User: The target is the RNA-binding protein KhpA from Actinomycetota, possibly just one domain of it: MRMDTAETIGTDQAASSMPSDKVADLVEYIVCGLVDDEDAVALDVTDSASDTLIEVSCAEQDAGRIIGRHGRTIKAIRTLARALGQRVGTAVEVEVLG

The starting design is a nanobody of 123 residues: EVQLLESGGGEVQPGGSLRLSCAASGFTLSSYTMSWYRQAPGKQREWVSVIIPDGETFYAESVKGRFTISRDNAKNTLYLQMSSLRAEDTAVYYCAKSNPDEYIGQVSGVDYWGQGTLVTVKP

Computed backbone of the complex, before any changes:
Amino acid sequence: MRMDTAETIGTDQAASSMPSDKVADLVEYIVCGLVDDEDAVALDVTDSASDTLIEVSCAEQDAGRIIGRHGRTIKAIRTLARALGQRVGTAVEVEVLG
Amino acid sequence: EVQLLESGGGEVQPGGSLRLSCAASGFTLSSYTMSWYRQAPGKQREWVSVIIPDGETFYAESVKGRFTISRDNAKNTLYLQMSSLRAEDTAVYYCAKSNPDEYIGQVSGVDYWGQGTLVTVKP
Repeated sequence: MRMDTAETIGTDQAASSMPSDKVADLVEYIVCGLVDDEDAVALDVTDSASDTLIEVSCAEQDAGRIIGRHGRTIKAIRTLARALGQRVGTAVEVEVLG
Repeated sequence: EVQLLESGGGEVQPGGSLRLSCAASGFTLSSYTMSWYRQAPGKQREWVSVIIPDGETFYAESVKGRFTISRDNAKNTLYLQMSSLRAEDTAVYYCAKSNPDEYIGQVSGVDYWGQGTLVTVKP
């Protein structure tokens, strides 16, 4: 599922065969709401046995909006992603690739 | 008064390495978001890399894997280690102290700029 402000958010029916799908959907939703160029947003999700790495790509001008002042926004995203990750059984890290 | 003094620029062959330094005075460097920007001739100044107060770093996609931002808090100095340099990296590089309330990547959010140091990657 990928979110676009011009389109309907994808369906819950595509719900995860992996615990990380819910977390990736959450991260994508927030990031797409923060950036100017939603079409440039991409998530690369790497799952291992109990860990998930979510790498967020975006237009160069948007990296600062995701990171936030002093990193406050990316830290908030990570807090929520880790909390959801714990509930669904994976330890989550989120990185911004700018 | 706040001052940022860059050094370490020069000429280098493609594939080469350089280390830029930015000596900061008038503030504690580690308490602020610090950045490197660059400006090639005829182009707008663009963001290269940032380090936030907790030490986490972020990079523009064009330099990720080749450049490393770091700081030495005892020397109050910011660094940019550049490797695998390419012709398109030729630019004047600027050290920047961001306003604590501004987002990264916006030139208008920079409180103080250094004078710049020229990096030339010879063809």

How does it sit on the target?

Advisor: It has no reliable predicted placement, so no contacts can be assigned. All structures and outcomes here are computed, and none comes from an experiment. Residues are numbered sequentially along each chain, without an antibody scheme.

User: The first step is Phe58Trp in the binder's CDR2 loop, where the phenylalanine has no established partners. Is it affinity-enhancing, affinity-reducing or affinity-neutral?

Advisor: Affinity-reducing, by prediction. The variant also lacks a dependable pose, so contacts cannot explain the drop. The starting design stays.

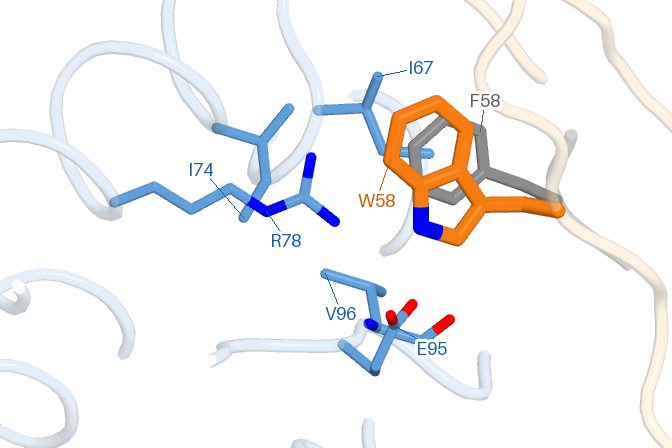
Phe58Trp, with the old side chain gray, the new one orange, and target Ile67, Ile74, Arg78, Glu95 and Val96 blue. Dashes in these pictures mark polar contacts in a single prediction; some don't hold up in repeat predictions, and the text doesn't count them.

User: Suppose Pro53Glu goes into CDR2, replacing a proline with no assigned contacts. What happens to binding?

Advisor: Predicted binding increases. A definite pose emerges, with Glu53 hydrogen-bonding to His70 in a target loop. The carboxylate may help, as may freeing the backbone from proline's ring. This becomes the best design so far.

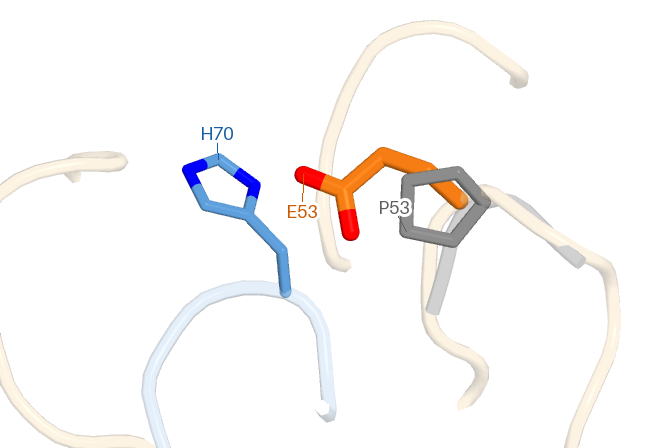
Pro53Glu beside target His70.

User: In that design, binder Tyr59 grazes the target strand at Val96, Leu97 and Gly98. Is Tyr59Trp predicted to be the better binder?

Advisor: No, predicted comparable. Trp59 rests against target Leu97 and makes a backbone-to-backbone hydrogen bond with target Gly98, while binder Lys64 switches its salt bridge from target Glu95 to Glu55. The rearrangement seems to bring no net benefit, and Tyr59 stays.

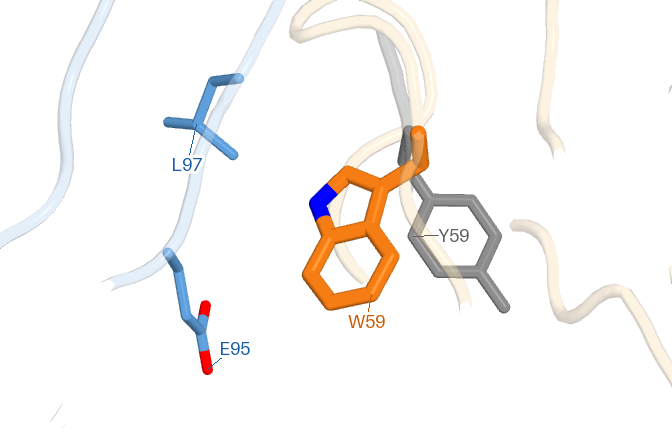
Tyr59Trp with target Glu95 and Leu97.

User: Binder Phe58 lies against target Ile67, Ile74 and Val96, beside Tyr59's light strand contacts. Is Phe58Met/Tyr59Ile an upgrade or a downgrade?

Advisor: A large predicted downgrade, leaving no trustworthy pose. Taking a ring off that hydrophobic patch is a plausible cause, but the two mutations cannot be judged separately. Neither is kept.

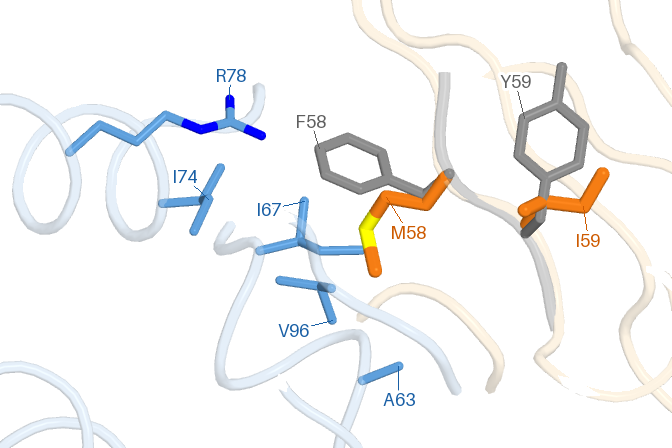
Phe58Met/Tyr59Ile laid onto the earlier design's pose, with target Ala63, Ile67, Ile74, Arg78 and Val96.

User: Binder Ser31, in CDR1, has no steady contact, while Glu53 bonds to target His70. If the best design so far acquires Ser31Asp/Glu53Pro, which way does binding move?

Advisor: Downward, the prediction says, and the placement becomes uncertain again. Restoring proline probably undoes the earlier gain, although Asp31 could contribute. Both mutations are dropped.

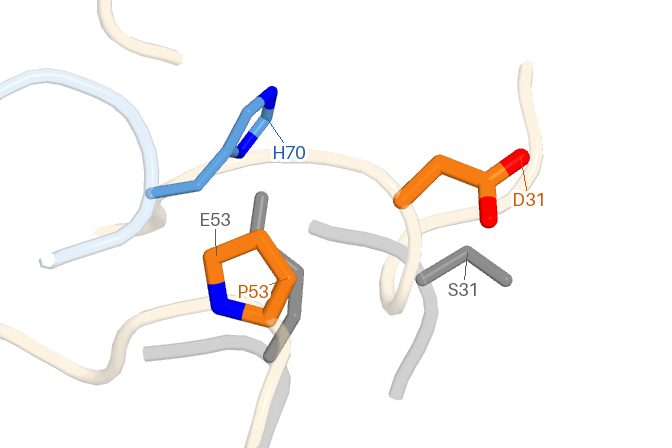
Ser31Asp/Glu53Pro with target His70.

User: Phe58Val changes only the ring that meets target Ile67, Ile74 and Val96. Is complex formation favoured or disfavoured?

Advisor: Strongly disfavoured in the prediction, with no clear docking arrangement. Valine is hydrophobic but probably too short to span a patch formed by helical and strand residues. Phe58 stays.

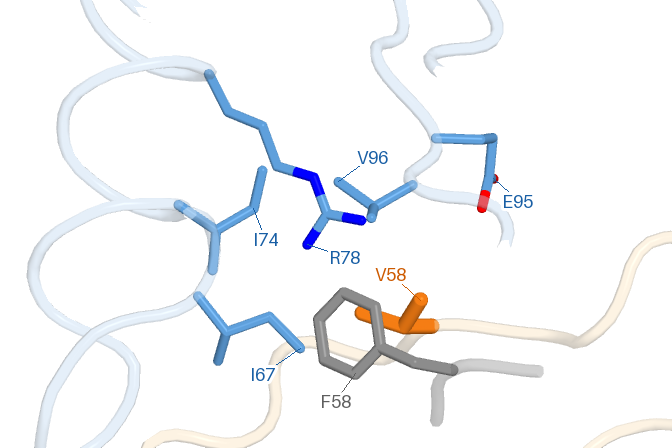
Phe58Val among target Ile67, Ile74, Arg78, Glu95 and Val96.

User: In the binder's CDR3, Glu102 brushes target Arg69 and Gln106 brushes target Gln61. How would you categorise Glu102Leu/Gln106Arg?

Advisor: As affinity-reducing in the prediction, and the pose is no longer secure. The pair removes a negative charge and adds a positive one, which may suit a surface bearing target Arg65 and Arg69 poorly. Neither mutation is isolated, and neither is kept.

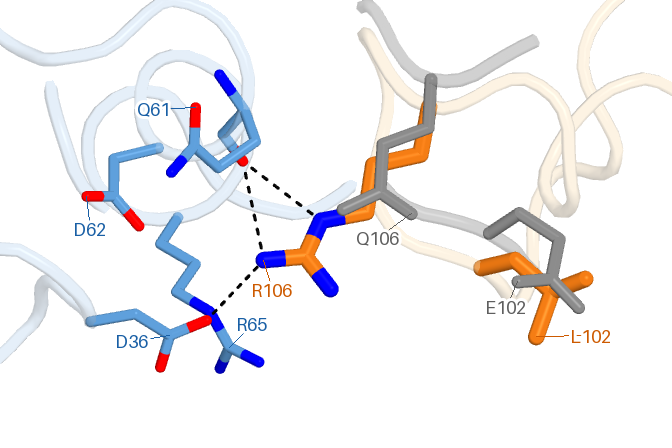
Glu102Leu/Gln106Arg with target Asp36, Gln61, Asp62 and Arg65.

User: Binder Glu56, in CDR2, forms a salt bridge with Arg78 on a target helix. What happens to binding with Glu56Tyr?

Advisor: Predicted binding decreases sharply, and the nanobody has no settled position. Tyrosine can hydrogen-bond but lacks the charge to pair with arginine, and its bulk may add to the cost. Glu56 stays.

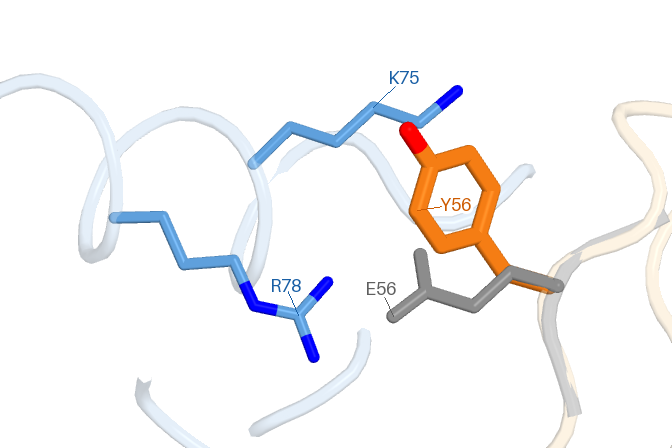
Glu56Tyr laid onto the earlier design's pose, near target Lys75 and Arg78.

User: Tyr59His puts a smaller ring where tyrosine skims target Val96, Leu97 and Gly98. Is it predicted to bind better?

Advisor: No, predicted about the same. His59 lightly touches target Val96 and Leu97, and binder Lys64 gains a salt bridge to target Glu55. This position seems to tolerate rings of different sizes, but the best design so far keeps tyrosine.

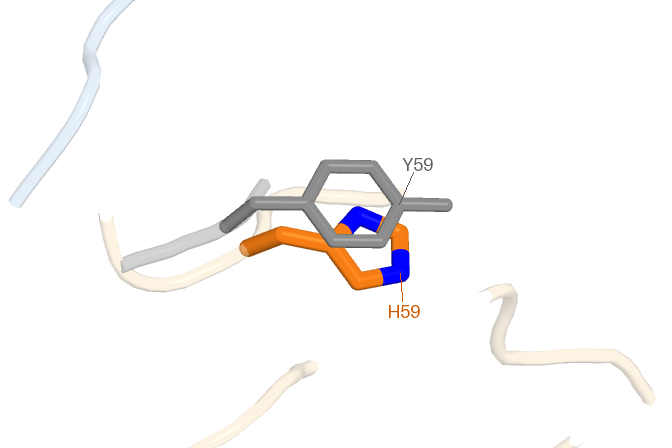
Tyr59His, with no target residue close enough to draw.

User: Phe58Tyr adds a hydroxyl to the ring resting on target Ile67, Ile74 and Val96. Upgrade or downgrade?

Advisor: A predicted downgrade, though a smaller one than with valine. No reliable pose remains. The ring may still be useful, but burying a hydroxyl among hydrophobic side chains is generally costly. Phe58 is retained.

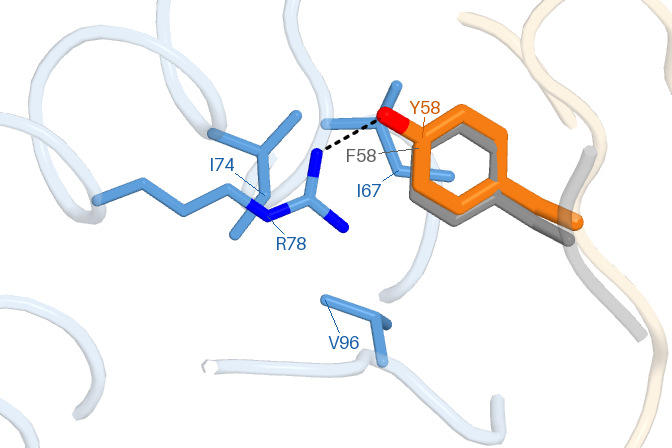
Phe58Tyr with target Ile67, Ile74, Arg78 and Val96.

User: If Glu56Ser replaces the salt-bridge partner of target Arg78 with something small and polar, which way does binding move?

Advisor: Steeply downward in the prediction, with no convincing placement. Since small serine and bulky tyrosine both fare badly, the lost charge is a likelier explanation than crowding. Glu56 stays.

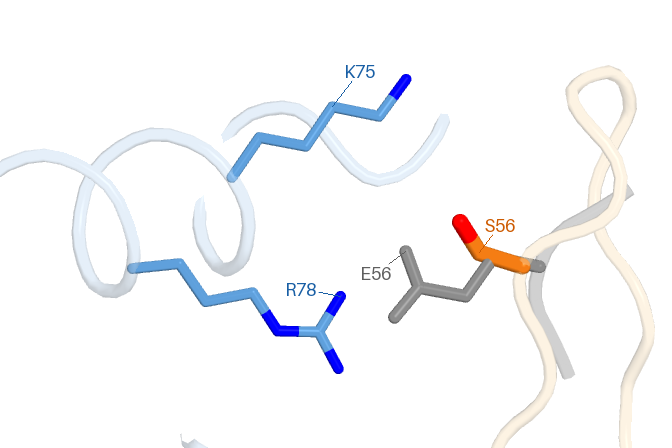
Glu56Ser near target Lys75 and Arg78.

User: Binder Ile52, in CDR2, just reaches the target loop at His70 and Gly71. Does Ile52Leu favour or disfavour complex formation?

Advisor: Neither; predicted formation is essentially unaffected. Leu52 makes glancing contact with target Ile67, His70, Gly71 and Lys75. An equally large hydrophobic side chain apparently does the same job, and Ile52 remains.

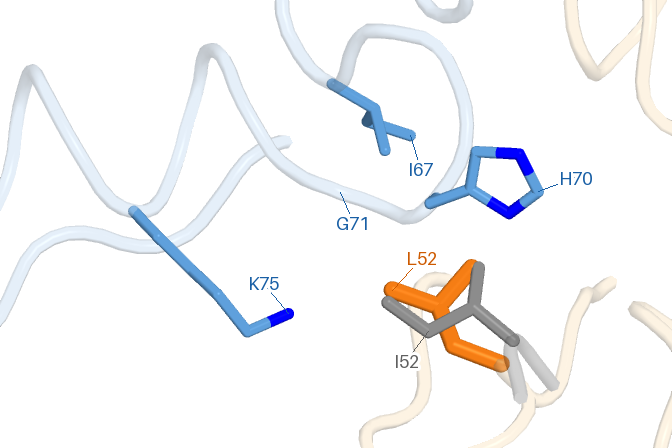
Ile52Leu with target Ile67, His70, Gly71 and Lys75.

User: Binder Glu53 bonds to target His70, and Asp101 in CDR3 grazes target Arg69. Is Glu53Asp/Asp101Leu affinity-enhancing, reducing or neutral?

Advisor: Predicted to be affinity-reducing, with the pose left uncertain. The shorter acid may reach the histidine less well, or leucine may fit poorly beside the target loop. This step cannot tell those apart, and both mutations are discarded.

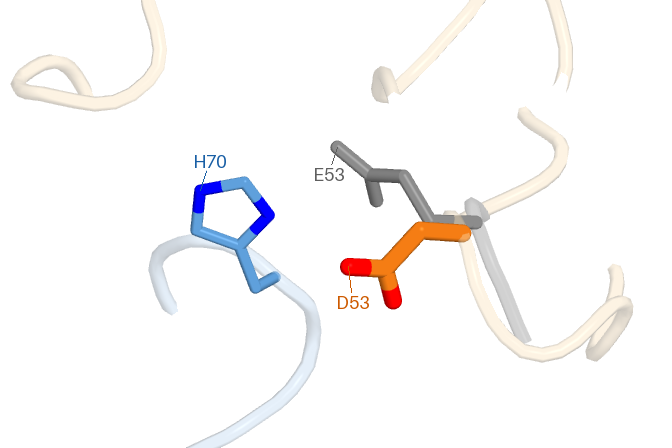
Glu53Asp beside target His70.

User: Ile52Thr alters the side chain that skims target His70 and Gly71. Is this variant predicted to be the better binder?

Advisor: No, predicted far worse, and without a dependable pose. Such light contacts hardly explain so large a loss. Given that leucine is tolerated, hydrophobic bulk here may support the shape of CDR2, which smaller, polar threonine would do poorly. Ile52 stays.

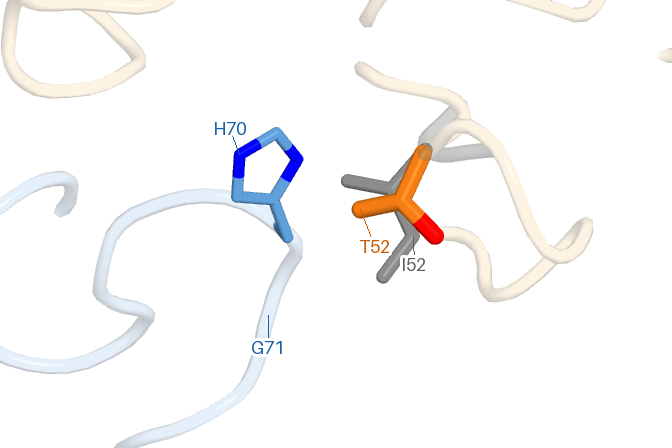
Ile52Thr near target His70 and Gly71.

User: Phe58Leu offers target Ile67, Ile74 and Val96 a branched side chain in place of their aromatic partner. Upgrade or downgrade?

Advisor: A large predicted downgrade, with no clear placement, so Phe58 stays. Together with valine, this suggests that hydrophobicity alone is insufficient. Tyrosine and tryptophan also lose ground, so the patch seems to prefer a flat, nonpolar ring of phenylalanine's size.

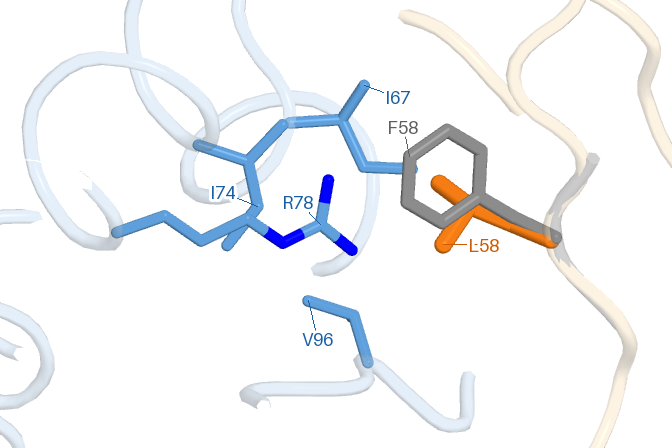
Phe58Leu laid onto the earlier design's pose, with target Ile67, Ile74, Arg78 and Val96.

User: In the binder's CDR3, Pro100 brushes target Arg69 and His70, and Asp101 brushes that same arginine. Where does binding move with Pro100Ser/Asp101Ala?

Advisor: Strongly upward in the prediction, making this the best design so far. Ser100 grazes target Arg69, and Ala101 lightly meets target Gly64, Ile67, Gly68 and His70. Binder Glu102 now rests on target Gly68, and binder Glu61 hydrogen-bonds to target Ser57. Meanwhile, binder Glu53 loses its bond to target His70, and binder Tyr103 its packing against target Arg65.

A more flexible loop with a small residue at 101 may settle better against this glycine-rich surface, but the credit belongs to the pair.

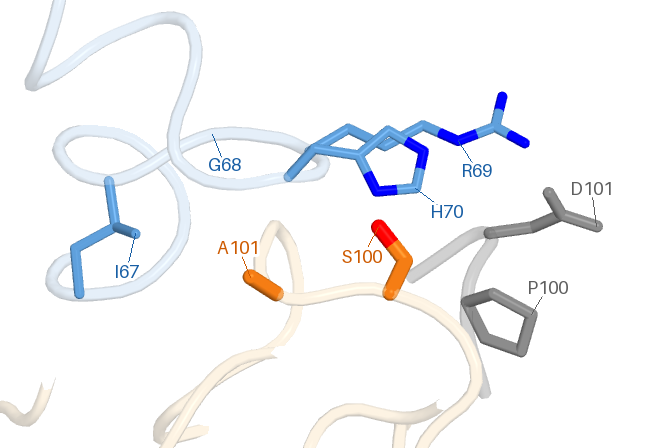
Pro100Ser/Asp101Ala, with the old binder laid onto the new pose beside target Ile67, Gly68, Arg69 and His70.

User: Binder Tyr59 still skims target Val96, Leu97 and Gly98. Is complex formation favoured or disfavoured by Tyr59Thr?

Advisor: Disfavoured, as modelled. Thr59 touches the same residues just as lightly, so the contacts do not explain the loss. The earlier tolerance of tryptophan and histidine suggests that a ring matters. Tyr59 stays.

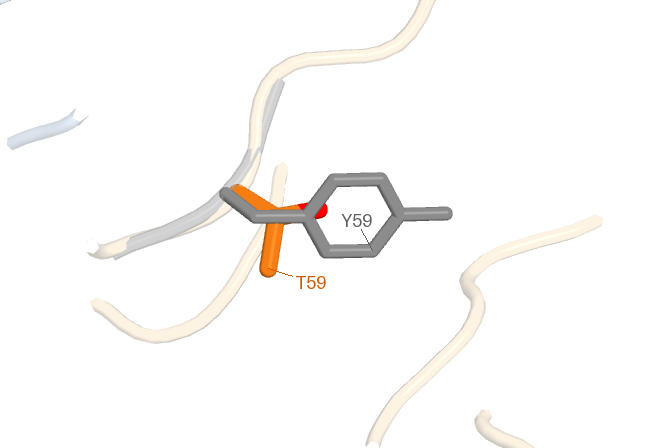
Tyr59Thr, with no target residue near enough to show.

User: Binder Glu56 pairs with target Arg78, while Ala101 grazes target Gly64, Ile67, Gly68 and His70. Which category fits Glu56Asp/Ala101Asp?

Advisor: Strongly affinity-reducing, by prediction. Yet Asp56 keeps the salt bridge, and Asp101 presses against target Arg69 and His70, hydrogen-bonding to the latter's backbone. The contacts alone do not account for the drop. The shorter acid at 56 may strain the pairing, or the charge at 101 may be costly to strip of water. Neither is kept.

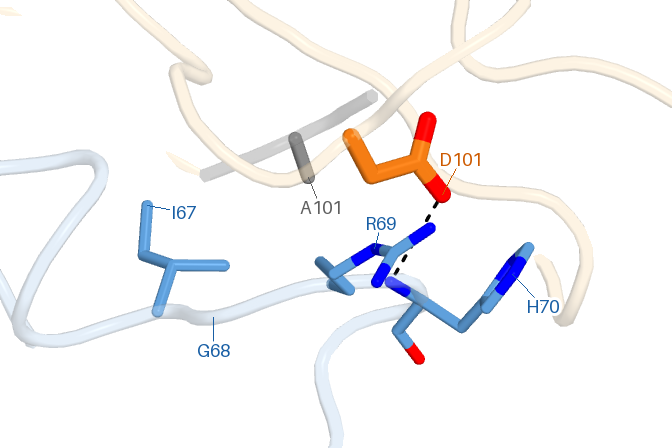
Ala101Asp with target Ile67, Gly68, Arg69 and His70.

User: Binder Thr33, in CDR1, has no consistent target contact. What happens to binding with Thr33Val?

Advisor: Predicted binding increases, and the mutation is kept. Val33 has no steady contact either, so any explanation is indirect. Exchanging a hydroxyl for a methyl group may improve packing within the nanobody and steady its binding loops.

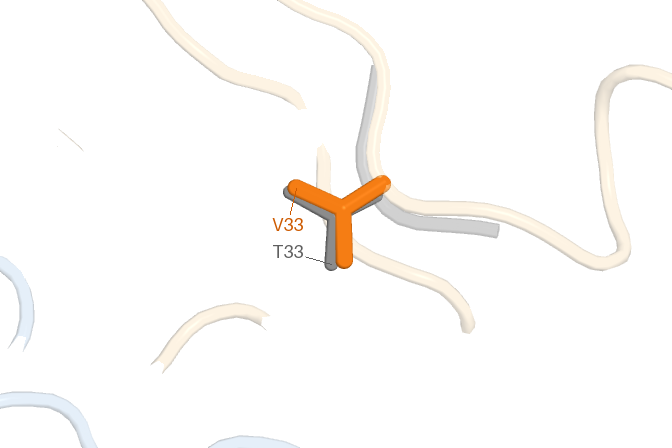
Thr33Val, with no target residue close enough to appear.

User: Which design is best overall, and how does it sit?

Advisor: It carries Thr33Val/Pro53Glu/Pro100Ser/Asp101Ala: EVQLLESGGGEVQPGGSLRLSCAASGFTLSSYVMSWYRQAPGKQREWVSVIIEDGETFYAESVKGRFTISRDNAKNTLYLQMSSLRAEDTAVYYCAKSNSAEYIGQVSGVDYWGQGTLVTVKP

It is predicted to bind far better than the start, in a well-defined pose that uses CDR2, CDR3 and the framework.

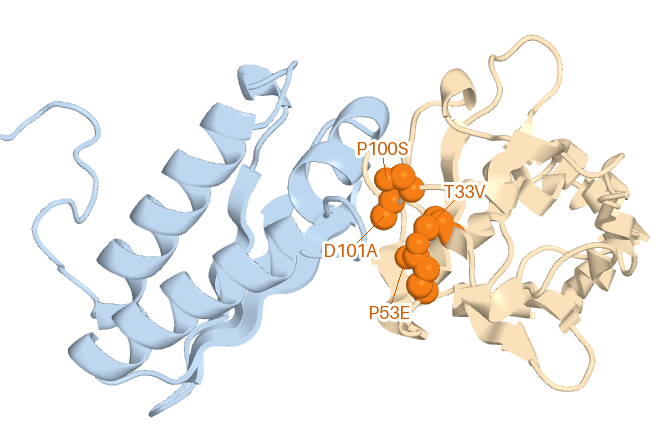
The whole final complex, with the target pale blue, the binder pale orange and the side chains that differ from the start as orange spheres.

User: What does this target want from a binder?

Advisor: The predictions favour a hydrophobic anchor with acids nearby. In CDR2, Phe58 covers target Ile67 and Val96, Glu56 pairs with target Arg78, and Asp54 pairs with target Lys75. Binder position 52 suits isoleucine or leucine. Position 59 suits an aromatic residue, and its backbone bonds to that of target Gly98.

The framework adds modelled contacts, although no mutation tests them. Binder Trp47 rests on target Gly98 and makes a backbone hydrogen bond to target Glu60. Binder Glu61 bonds to target Ser57 and Gly98, binder Lys64 forms salt bridges with target Glu55 and Glu95, and both lie against target Leu97. Binder Glu46 sits near target Glu60, a possible repulsion.

In CDR3, the predictions favour small Ser100 and Ala101 together. Alongside them, Glu102 lies on target Gly68, Ile104 meets target Ile67 and the Gly64 backbone, and Gln106 engages target Gln61. Binder Val33 and Glu53 are also favoured when introduced, though the first has no steady contact and the second later loses its hydrogen bond.

The predictions argue against replacing binder Phe58, removing the charge at 56, putting threonine at 52 or 59, or combining aspartates at 56 and 101. Extra contacts alone do not ensure better predicted binding.